# Fitting a minibinder to a plant carboxylesterase

A histidine stands at the rim of a hydrophobic patch on the target, probable carboxylesterase 2 from fabids (the sequence may be a single domain). The starting design, a 78-residue minibinder, lays its first helix over that patch and pairs its first strand with a target strand.

Target: MALKVGCEGLAGVNLIGIVLVHPYFWGTEPVGEESTAPAAGREFISALWRFTYPSTRGSDDPFFNPGKDSKLGELGCVKVLVFVAEKDILKDRGVYYSEILRKSGWKGVVELIEATGEGHVFHLEDPTCDNAVALEKKILAFLN

Starting binder: GPFSARDLRRFLASQVILAFEVPEDLDPDALPPEPLERLLDRAFRRPPRRLFRRRARIRRLSPNRVLVRFVNPFFLPQ

Predicted structure:
Amino acid sequence: MALKVGCEGLAGVNLIGIVLVHPYFWGTEPVGEESTAPAAGREFISALWRFTYPSTRGSDDPFFNPGKDSKLGELGCVKVLVFVAEKDILKDRGVYYSEILRKSGWKGVVELIEATGEGHVFHLEDPTCDNAVALEKKILAFLN
Amino acid sequence: GPFSARDLRRFLASQVILAFEVPEDLDPDALPPEPLERLLDRAFRRPPRRLFRRRARIRRLSPNRVLVRFVNPFFLPQ
Repeated sequence: MALKVGCEGLAGVNLIGIVLVHPYFWGTEPVGEESTAPAAGREFISALWRFTYPSTRGSDDPFFNPGKDSKLGELGCVKVLVFVAEKDILKDRGVYYSEILRKSGWKGVVELIEATGEGHVFHLEDPTCDNAVALEKKILAFLN
Repeated sequence: GPFSARDLRRFLASQVILAFEVPEDLDPDALPPEPLERLLDRAFRRPPRRLFRRRARIRRLSPNRVLVRFVNPFFLPQ
């Protein structure tokens, strides 16, 4: 997802940083290890996108596949943090987003953190586990 | 619809957190929701059928820093 944020009507307000937690990105061409994932799971992700945004052109819509966003390098903040979970079917898309952002000519800094052994949105299912506590602490430290 | 509420809750529960530098005299309780909602709407394309109903949670971290936390802009269907 390409994020364009203006400060209209909010004088003296500037976007400093963005954190993406298990971001919902996809695309028609597999990245990373996606070609080894079960076909039913891959179809579920693309079908869910069409369900939530029926007028989409599909999985290569730039809002769903940031690799198709020609303005990716124009992101208006100085830092981005991406969290992924090892067992999340969306993991490789978070990794991919961080890689393409680094290569886009964007002048900020992007960090990627993978939670080993965890699945999609594990921190909502068990907010008190060590990995969930660490995630929240990192967000606050990164954005301060 | 064709997806269970559990599946929608899990897969659409991605979070986006934004950090803004703000004036020190900005009252976080007086931060107007309408300009912030316009920022979120422009930053995250919403379906025209108002499938998206999401409130941002706003928190002041420090005198010049405000966090806005919300769920993925392709939010749960209405």

Every structure and outcome here is a computed prediction, not a laboratory measurement. Mutations are always in the binder, and each candidate is made from and compared with the incumbent, the best design so far.

## 1. I17L, F20I, P23S and R59Y

In the binder's first strand, I17 touches target V19, I139 and L143, and F20 touches target V13 and L15. Binder P23 meets target G12, while binder R59 grazes target L140. Is this candidate worth pursuing?

No, it is predicted to bind worse. Binder L17 loses target L143, and contacts elsewhere with target I18, V13 and N144 lapse. A new backbone hydrogen bond from binder S23 to target G12 apparently cannot compensate, though no single mutation can be blamed.

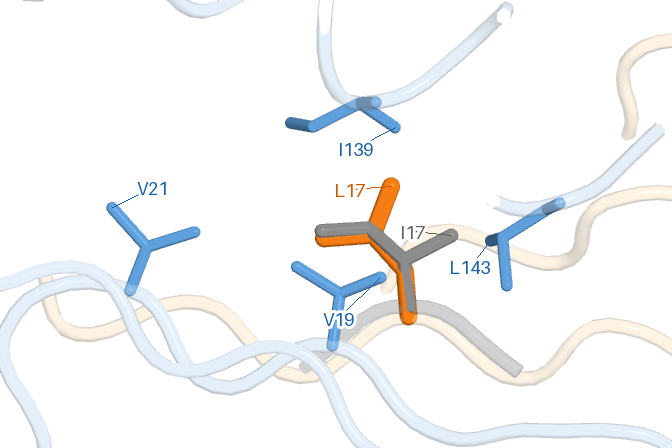
I17L beside target V19, V21, I139 and L143, with the old side chain gray, the new one orange and target residues blue. The close-ups each come from a single predicted structure, whose polar contacts are dashed; the text follows the consensus of the predictions, so the two can differ.

## 2. F3Q, F11Y and L39M

Binder loop residue F3 covers target F44, A47, L48 and F51. In the binder's helices, F11 sits among target F44, I45, L48, I89 and H120, and L39 touches target G6. Does the model bind this candidate more tightly or more loosely?

Neither; predicted binding is about the same. Binder Q3 lets go, Y11 trades target L48 for L90, and M39 moves to target L10. Binder Q15 gains a hydrogen bond to target H123, so gains may offset losses.

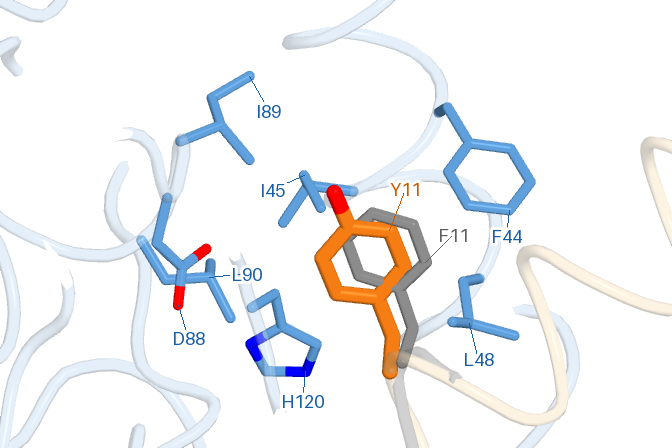
F11Y among target F44, I45, L48, I89, L90 and H120.

## 3. P32L, R65L and F74L

Binder loop residues P32 and F74 touch target L10 and W49, respectively. Strand residue R65 rests on target I16 and hydrogen-bonds to the backbone of target L143 and N144. Would predicted binding be weaker or stronger?

Probably neither. All three leucines lack firm contact, and leucine cannot make arginine's side-chain hydrogen bonds. The lost contacts seem dispensable in this design.

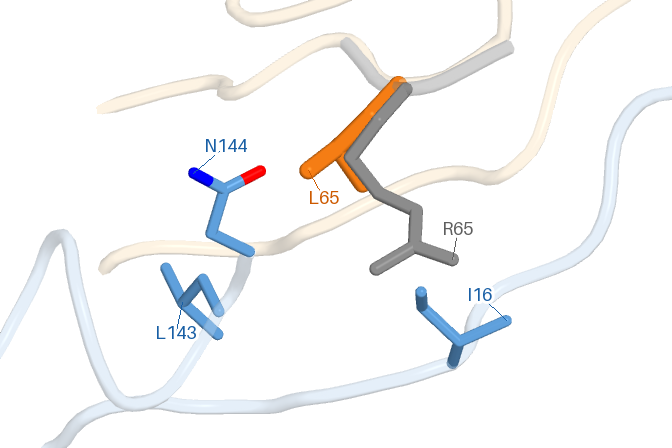
R65L near target I16, L143 and N144.

## 4. R38Y

R38, in the binder's second helix, has no lasting contact with the target. Is the tyrosine candidate predicted to be at least as good as the incumbent?

Yes, it matches but does not replace it. The ring reaches target A2 while binder L39 leaves target G6, perhaps an even exchange at the periphery.

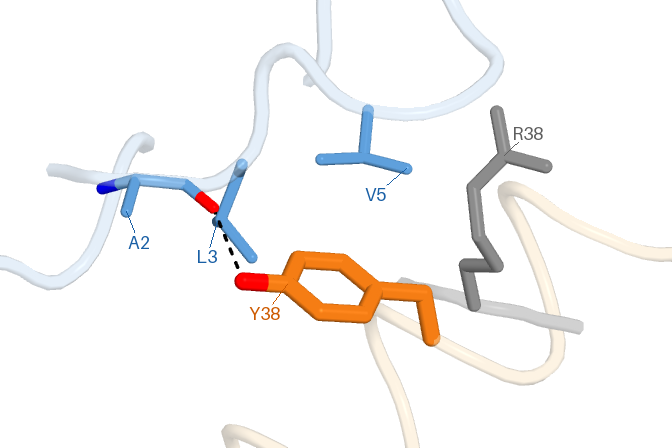
R38Y near target A2, L3 and V5, with the old binder laid onto the new pose.

## 5. D7A, R45K, R69T and F74G

Binder D7, in the first helix, touches target F44, and loop residues R45 and F74 touch target F63 and W49. Strand residue R69 forms a salt bridge with target E136. What is the computed verdict?

Neutral. Binder A7 still meets target F44, K45 and G74 only skim the surface, and T69 loses the salt bridge. That charge pair may be worth little, as exposed ones often are.

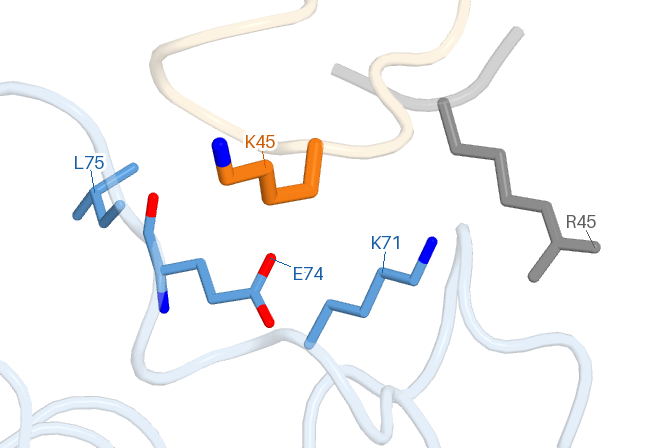
R45K near target K71, E74 and L75, with the old binder laid onto the new pose.

## 6. R10G, Q15V, L39V and F44W

Binder R10 has a backbone hydrogen bond to target H120 and a salt bridge with target E125. Binder Q15 pairs with target V21, while second-helix residues L39 and F44 touch target G6 and graze target M1. Weaker or stronger in the model?

Weaker. The backbone bonds survive and binder W44 reaches target L20 and F25, but the salt bridge goes and binder L12 leaves target Y24. Glycine may loosen the first helix, although these mutations cannot be separated.

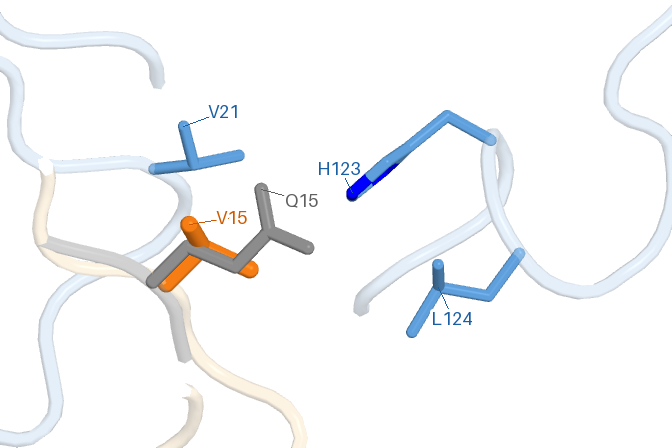
Q15V beside target V21, H123 and L124.

## 7. R10E

This mutation reverses the charge of binder R10, the helix residue bonded to target H120 and E125. Is it worth pursuing?

Not for binding, which is predicted to be unchanged. Binder E10 keeps the backbone bond to target H120 while placing a like charge near target E125. The salt bridge therefore seems unimportant, and unlikely to explain the previous candidate's decline by itself.

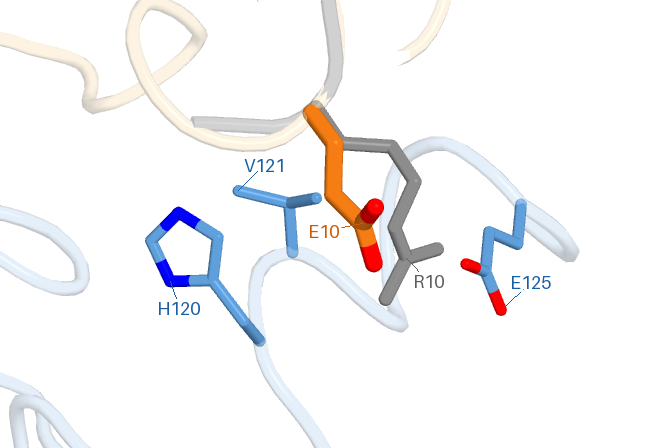
R10E beside target H120, V121 and E125.

## 8. D7A, R45K and P77A

Binder D7 touches target F44, binder R45 touches target F63, and P77, in the binder's tail, sits free. Is a tighter or looser hold expected?

Neither, and the starting design remains the incumbent. Binder A7 slips off target F44, K45 stays on target F63, and A77 remains free. Lysine preserves the charge and much of the length of arginine, which may explain its similar contact.

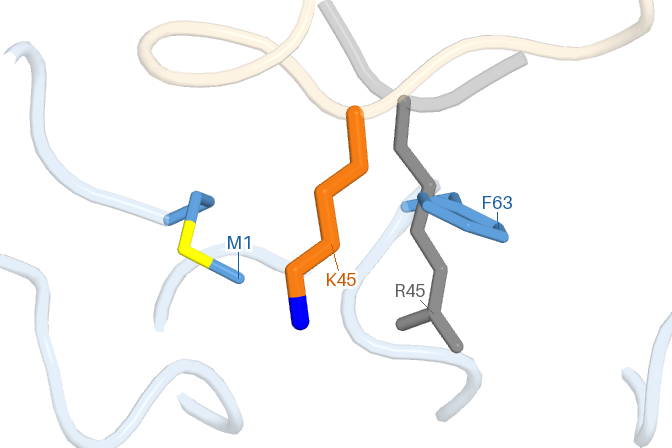
R45K near target M1 and F63, with the old binder laid onto the new pose.

## 9. L76H

L76, in the binder's tail, makes no consistent contact. Would histidine make predicted binding weaker or stronger?

Stronger, most likely, and L76H is carried forward. Binder H76 lies against target F25, P66 and D69 and hydrogen-bonds to D69. A ring that can both pack and donate a hydrogen bond plausibly suits this mixed surface better than leucine does.

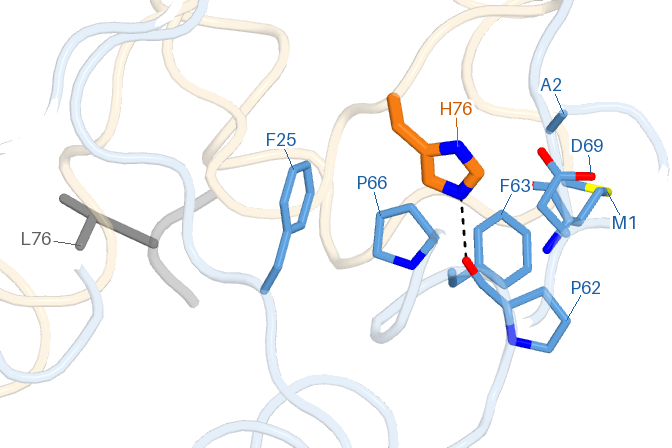
L76H near target F25, P66 and D69, with the old binder laid onto the new pose.

## 10. I17V

Binder strand residue I17 pairs with target V19 and presses against target V19, I139 and L143. Does valine meet the incumbent's predicted standard?

Yes, it draws level, so the incumbent stays. Binder V17 loses its packing against target V19 but retains the backbone pairing and the other contacts. Both residues are beta-branched and suit strands, which probably makes the exchange easy.

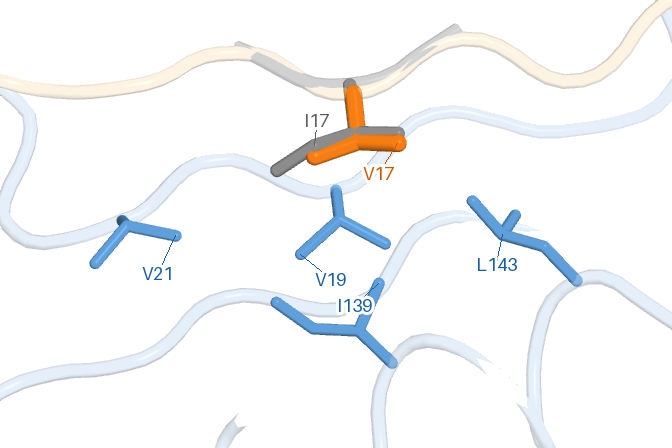
I17V beside target V19, V21, I139 and L143.

## 11. F74L

In the incumbent, binder loop residue F74 spans target Y24, W49, T52 and F64. What is the model's verdict on leucine?

Detrimental. Binder L74 keeps only target T52, probably because it cannot cover the aromatic cluster. The same mutation belongs to the neutral third candidate, made when binder F74 touched only target W49, so its cost appears to depend on context.

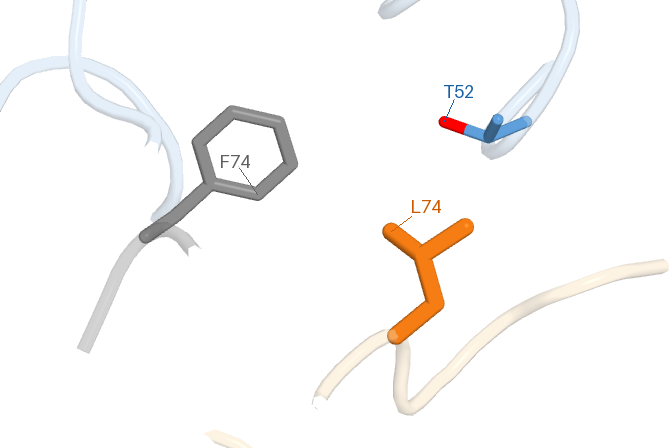
F74L near target T52, with the old binder laid onto the new pose.

## 12. F11W, F20L, E21D and L61V

Binder F11 now touches target F44, L48 and H120. In the binder's strands, F20 rests on target V13 and L15, E21 meets target N14 and I16, and L61 touches target N144. Weaker or stronger, as computed?

Stronger, and all four are carried forward. Binder W11 adds target I45, I89 and L90, V61 moves onto target L140 and L143, and L20 and D21 preserve the old contacts. Fuller hydrophobic packing is a plausible cause, even though binder I17 leaves target I139 and L143, but no mutation earns the credit alone.

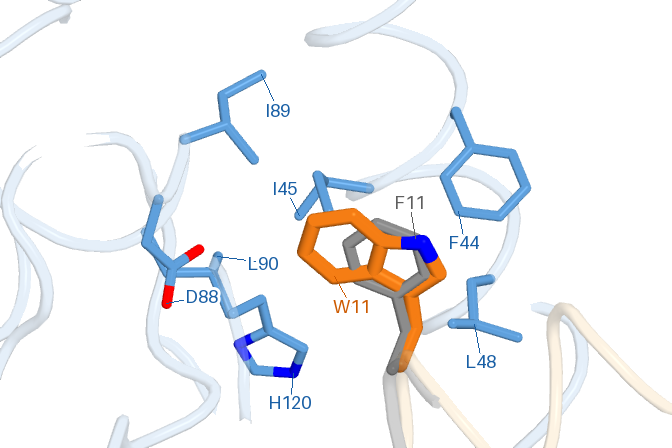
F11W among target F44, I45, L48, I89, L90 and H120.

## 13. L8F, L31M and F74L

L8, in the binder's first helix, touches target F51. Binder loop residue L31 touches target L10, and binder F74 now lies on target Y24 and F25. Is this combination worth pursuing?

No, predicted binding worsens. Binder F8 adds target L48, but M31 hardly reaches target L10 and L74 detaches. The decline fits the earlier result for F74L alone, without clearing the other mutations.

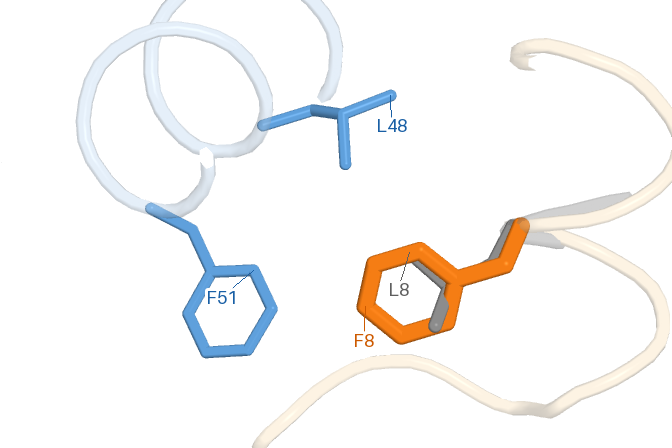
L8F beside target L48 and F51.

## 14. P2A, F3L, L8Y and D21K

Binder P2 and L8 touch target F51, and binder F3 covers target F44, A47, L48 and F51. Binder D21 pairs with target N14 and touches target I16. Is the modelled grip tighter or looser?

Looser. Binder A2 loses contact and L3 retains only target F44, while Y8 adds target L48 and K21 keeps the old contacts. Uncovering the target's hydrophobic helix may hurt, though the second candidate loses similar contacts with no net cost.

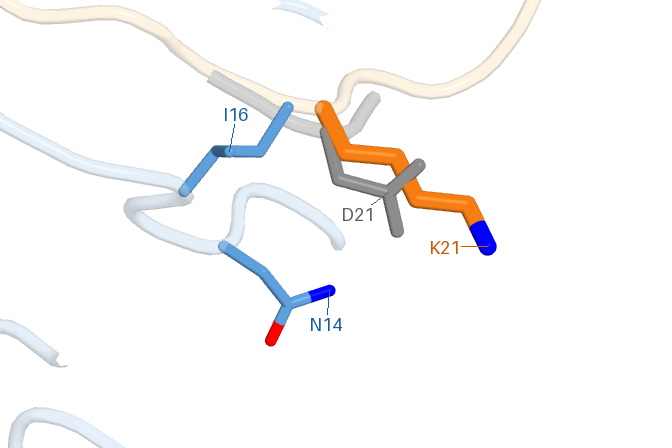
D21K beside target N14 and I16.

## 15. P2D, F3V, L18R and R46Q

Binder P2 and F3 rest on the target helix bearing F44 and F51. Binder strand residue L18 touches target L15, and binder loop residue R46 brushes target F63. Would predicted binding weaken or strengthen?

It weakens greatly, and the pose shifts. Binder D2 disengages, V3 keeps only target F44, and Q46 remains marginal. Binder R18 still touches target L15, so a charge against this nonpolar strand may compound the lost packing.

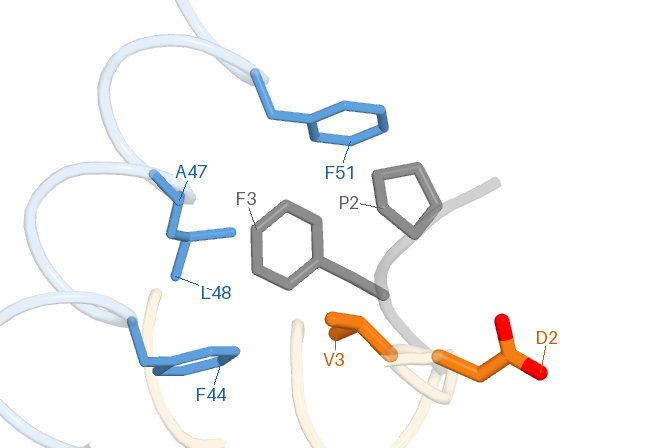
F3V and P2D near target F44, A47, L48 and F51.

## 16. R45K, L51P and F74A

Among the binder's loop residues, R45 touches target F63 and forms a salt bridge with target D69, L51 sits free, and F74 lies on target Y24 and F25. Does this candidate reach the incumbent's predicted level?

Yes, and surpasses it, so all three are carried forward. Binder A74 only grazes target T52 and P51 stays free, but K45 moves to target K71 and E74, hydrogen-bonding to the E74 backbone. Binder A43 and R46 gain bonds to the backbones of target G76 and F63. Since the earlier R45K candidates are neutral, the combination probably reseats this region and makes the lost ring dispensable.

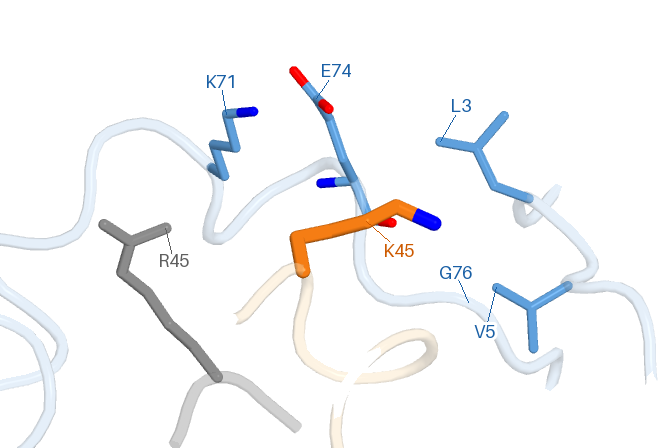
R45K near target K71, E74 and G76, with the old binder laid onto the new pose.

## 17. L8I, A13G and R50G

Binder helix residue L8 touches target F51, binder loop residue A13 touches target V121, and R50, in another loop, is unengaged. What verdict does the prediction give?

Detrimental. Binder I8 and G13 now barely reach their former partners, and binder P47 leaves target F63. Lost packing and the flexibility of the added glycines could both contribute.

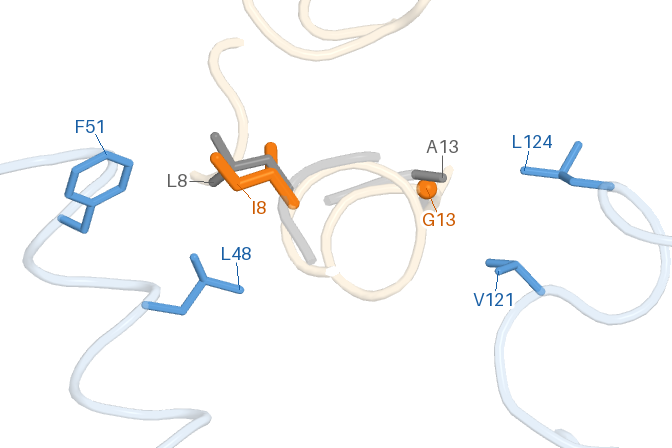
A13G and L8I near target L48, F51, V121 and L124.

## What this target wants

The best design is candidate 16, carrying F11W, F20L, E21D, R45K, L51P, L61V, F74A and L76H. It is predicted to bind far better than the start, with a confidently modelled interface.

Final binder: GPFSARDLRRWLASQVILALDVPEDLDPDALPPEPLERLLDRAFKRPPRRPFRRRARIRRVSPNRVLVRFVNPAFHPQ

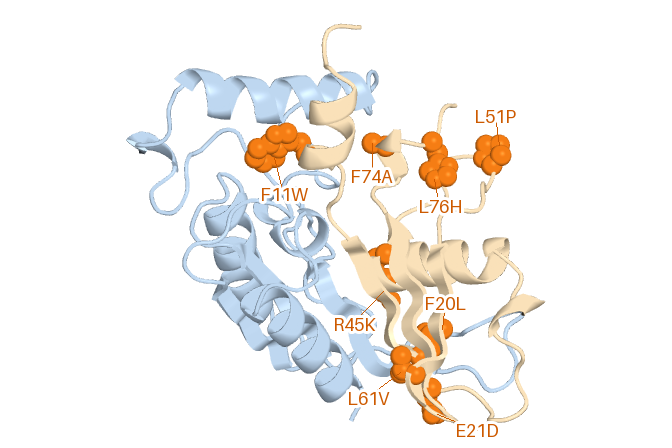
The final complex, target pale blue and binder pale orange, with side chains that differ from the start as orange spheres.

The predictions favor a large aromatic at binder position 11, between target F44, L48, I89 and H120, with binder P2, F3, L8 and L12 covering the neighboring helix. They favor backbone pairing from binder positions 15 to 21, with nonpolar side chains at 17, 18 and 20, and hydrophobic residues at binder 61 and 67 against the target's last helix.

The best design also hydrogen-bonds binder positions 43, 45 and 46 to the target's loop backbones. Histidine at binder 76 helps when introduced, although its contacts do not persist in the final model. The salt bridges to target E125 and E136 appear optional.

The predictions discourage shrinking binder F74 to leucine while it lies on the target's aromatic cluster. More tentatively, since these mutations come in groups, they discourage replacing binder L8, trimming P2 and F3 together, charging position 18, or putting glycine at 10 or 13.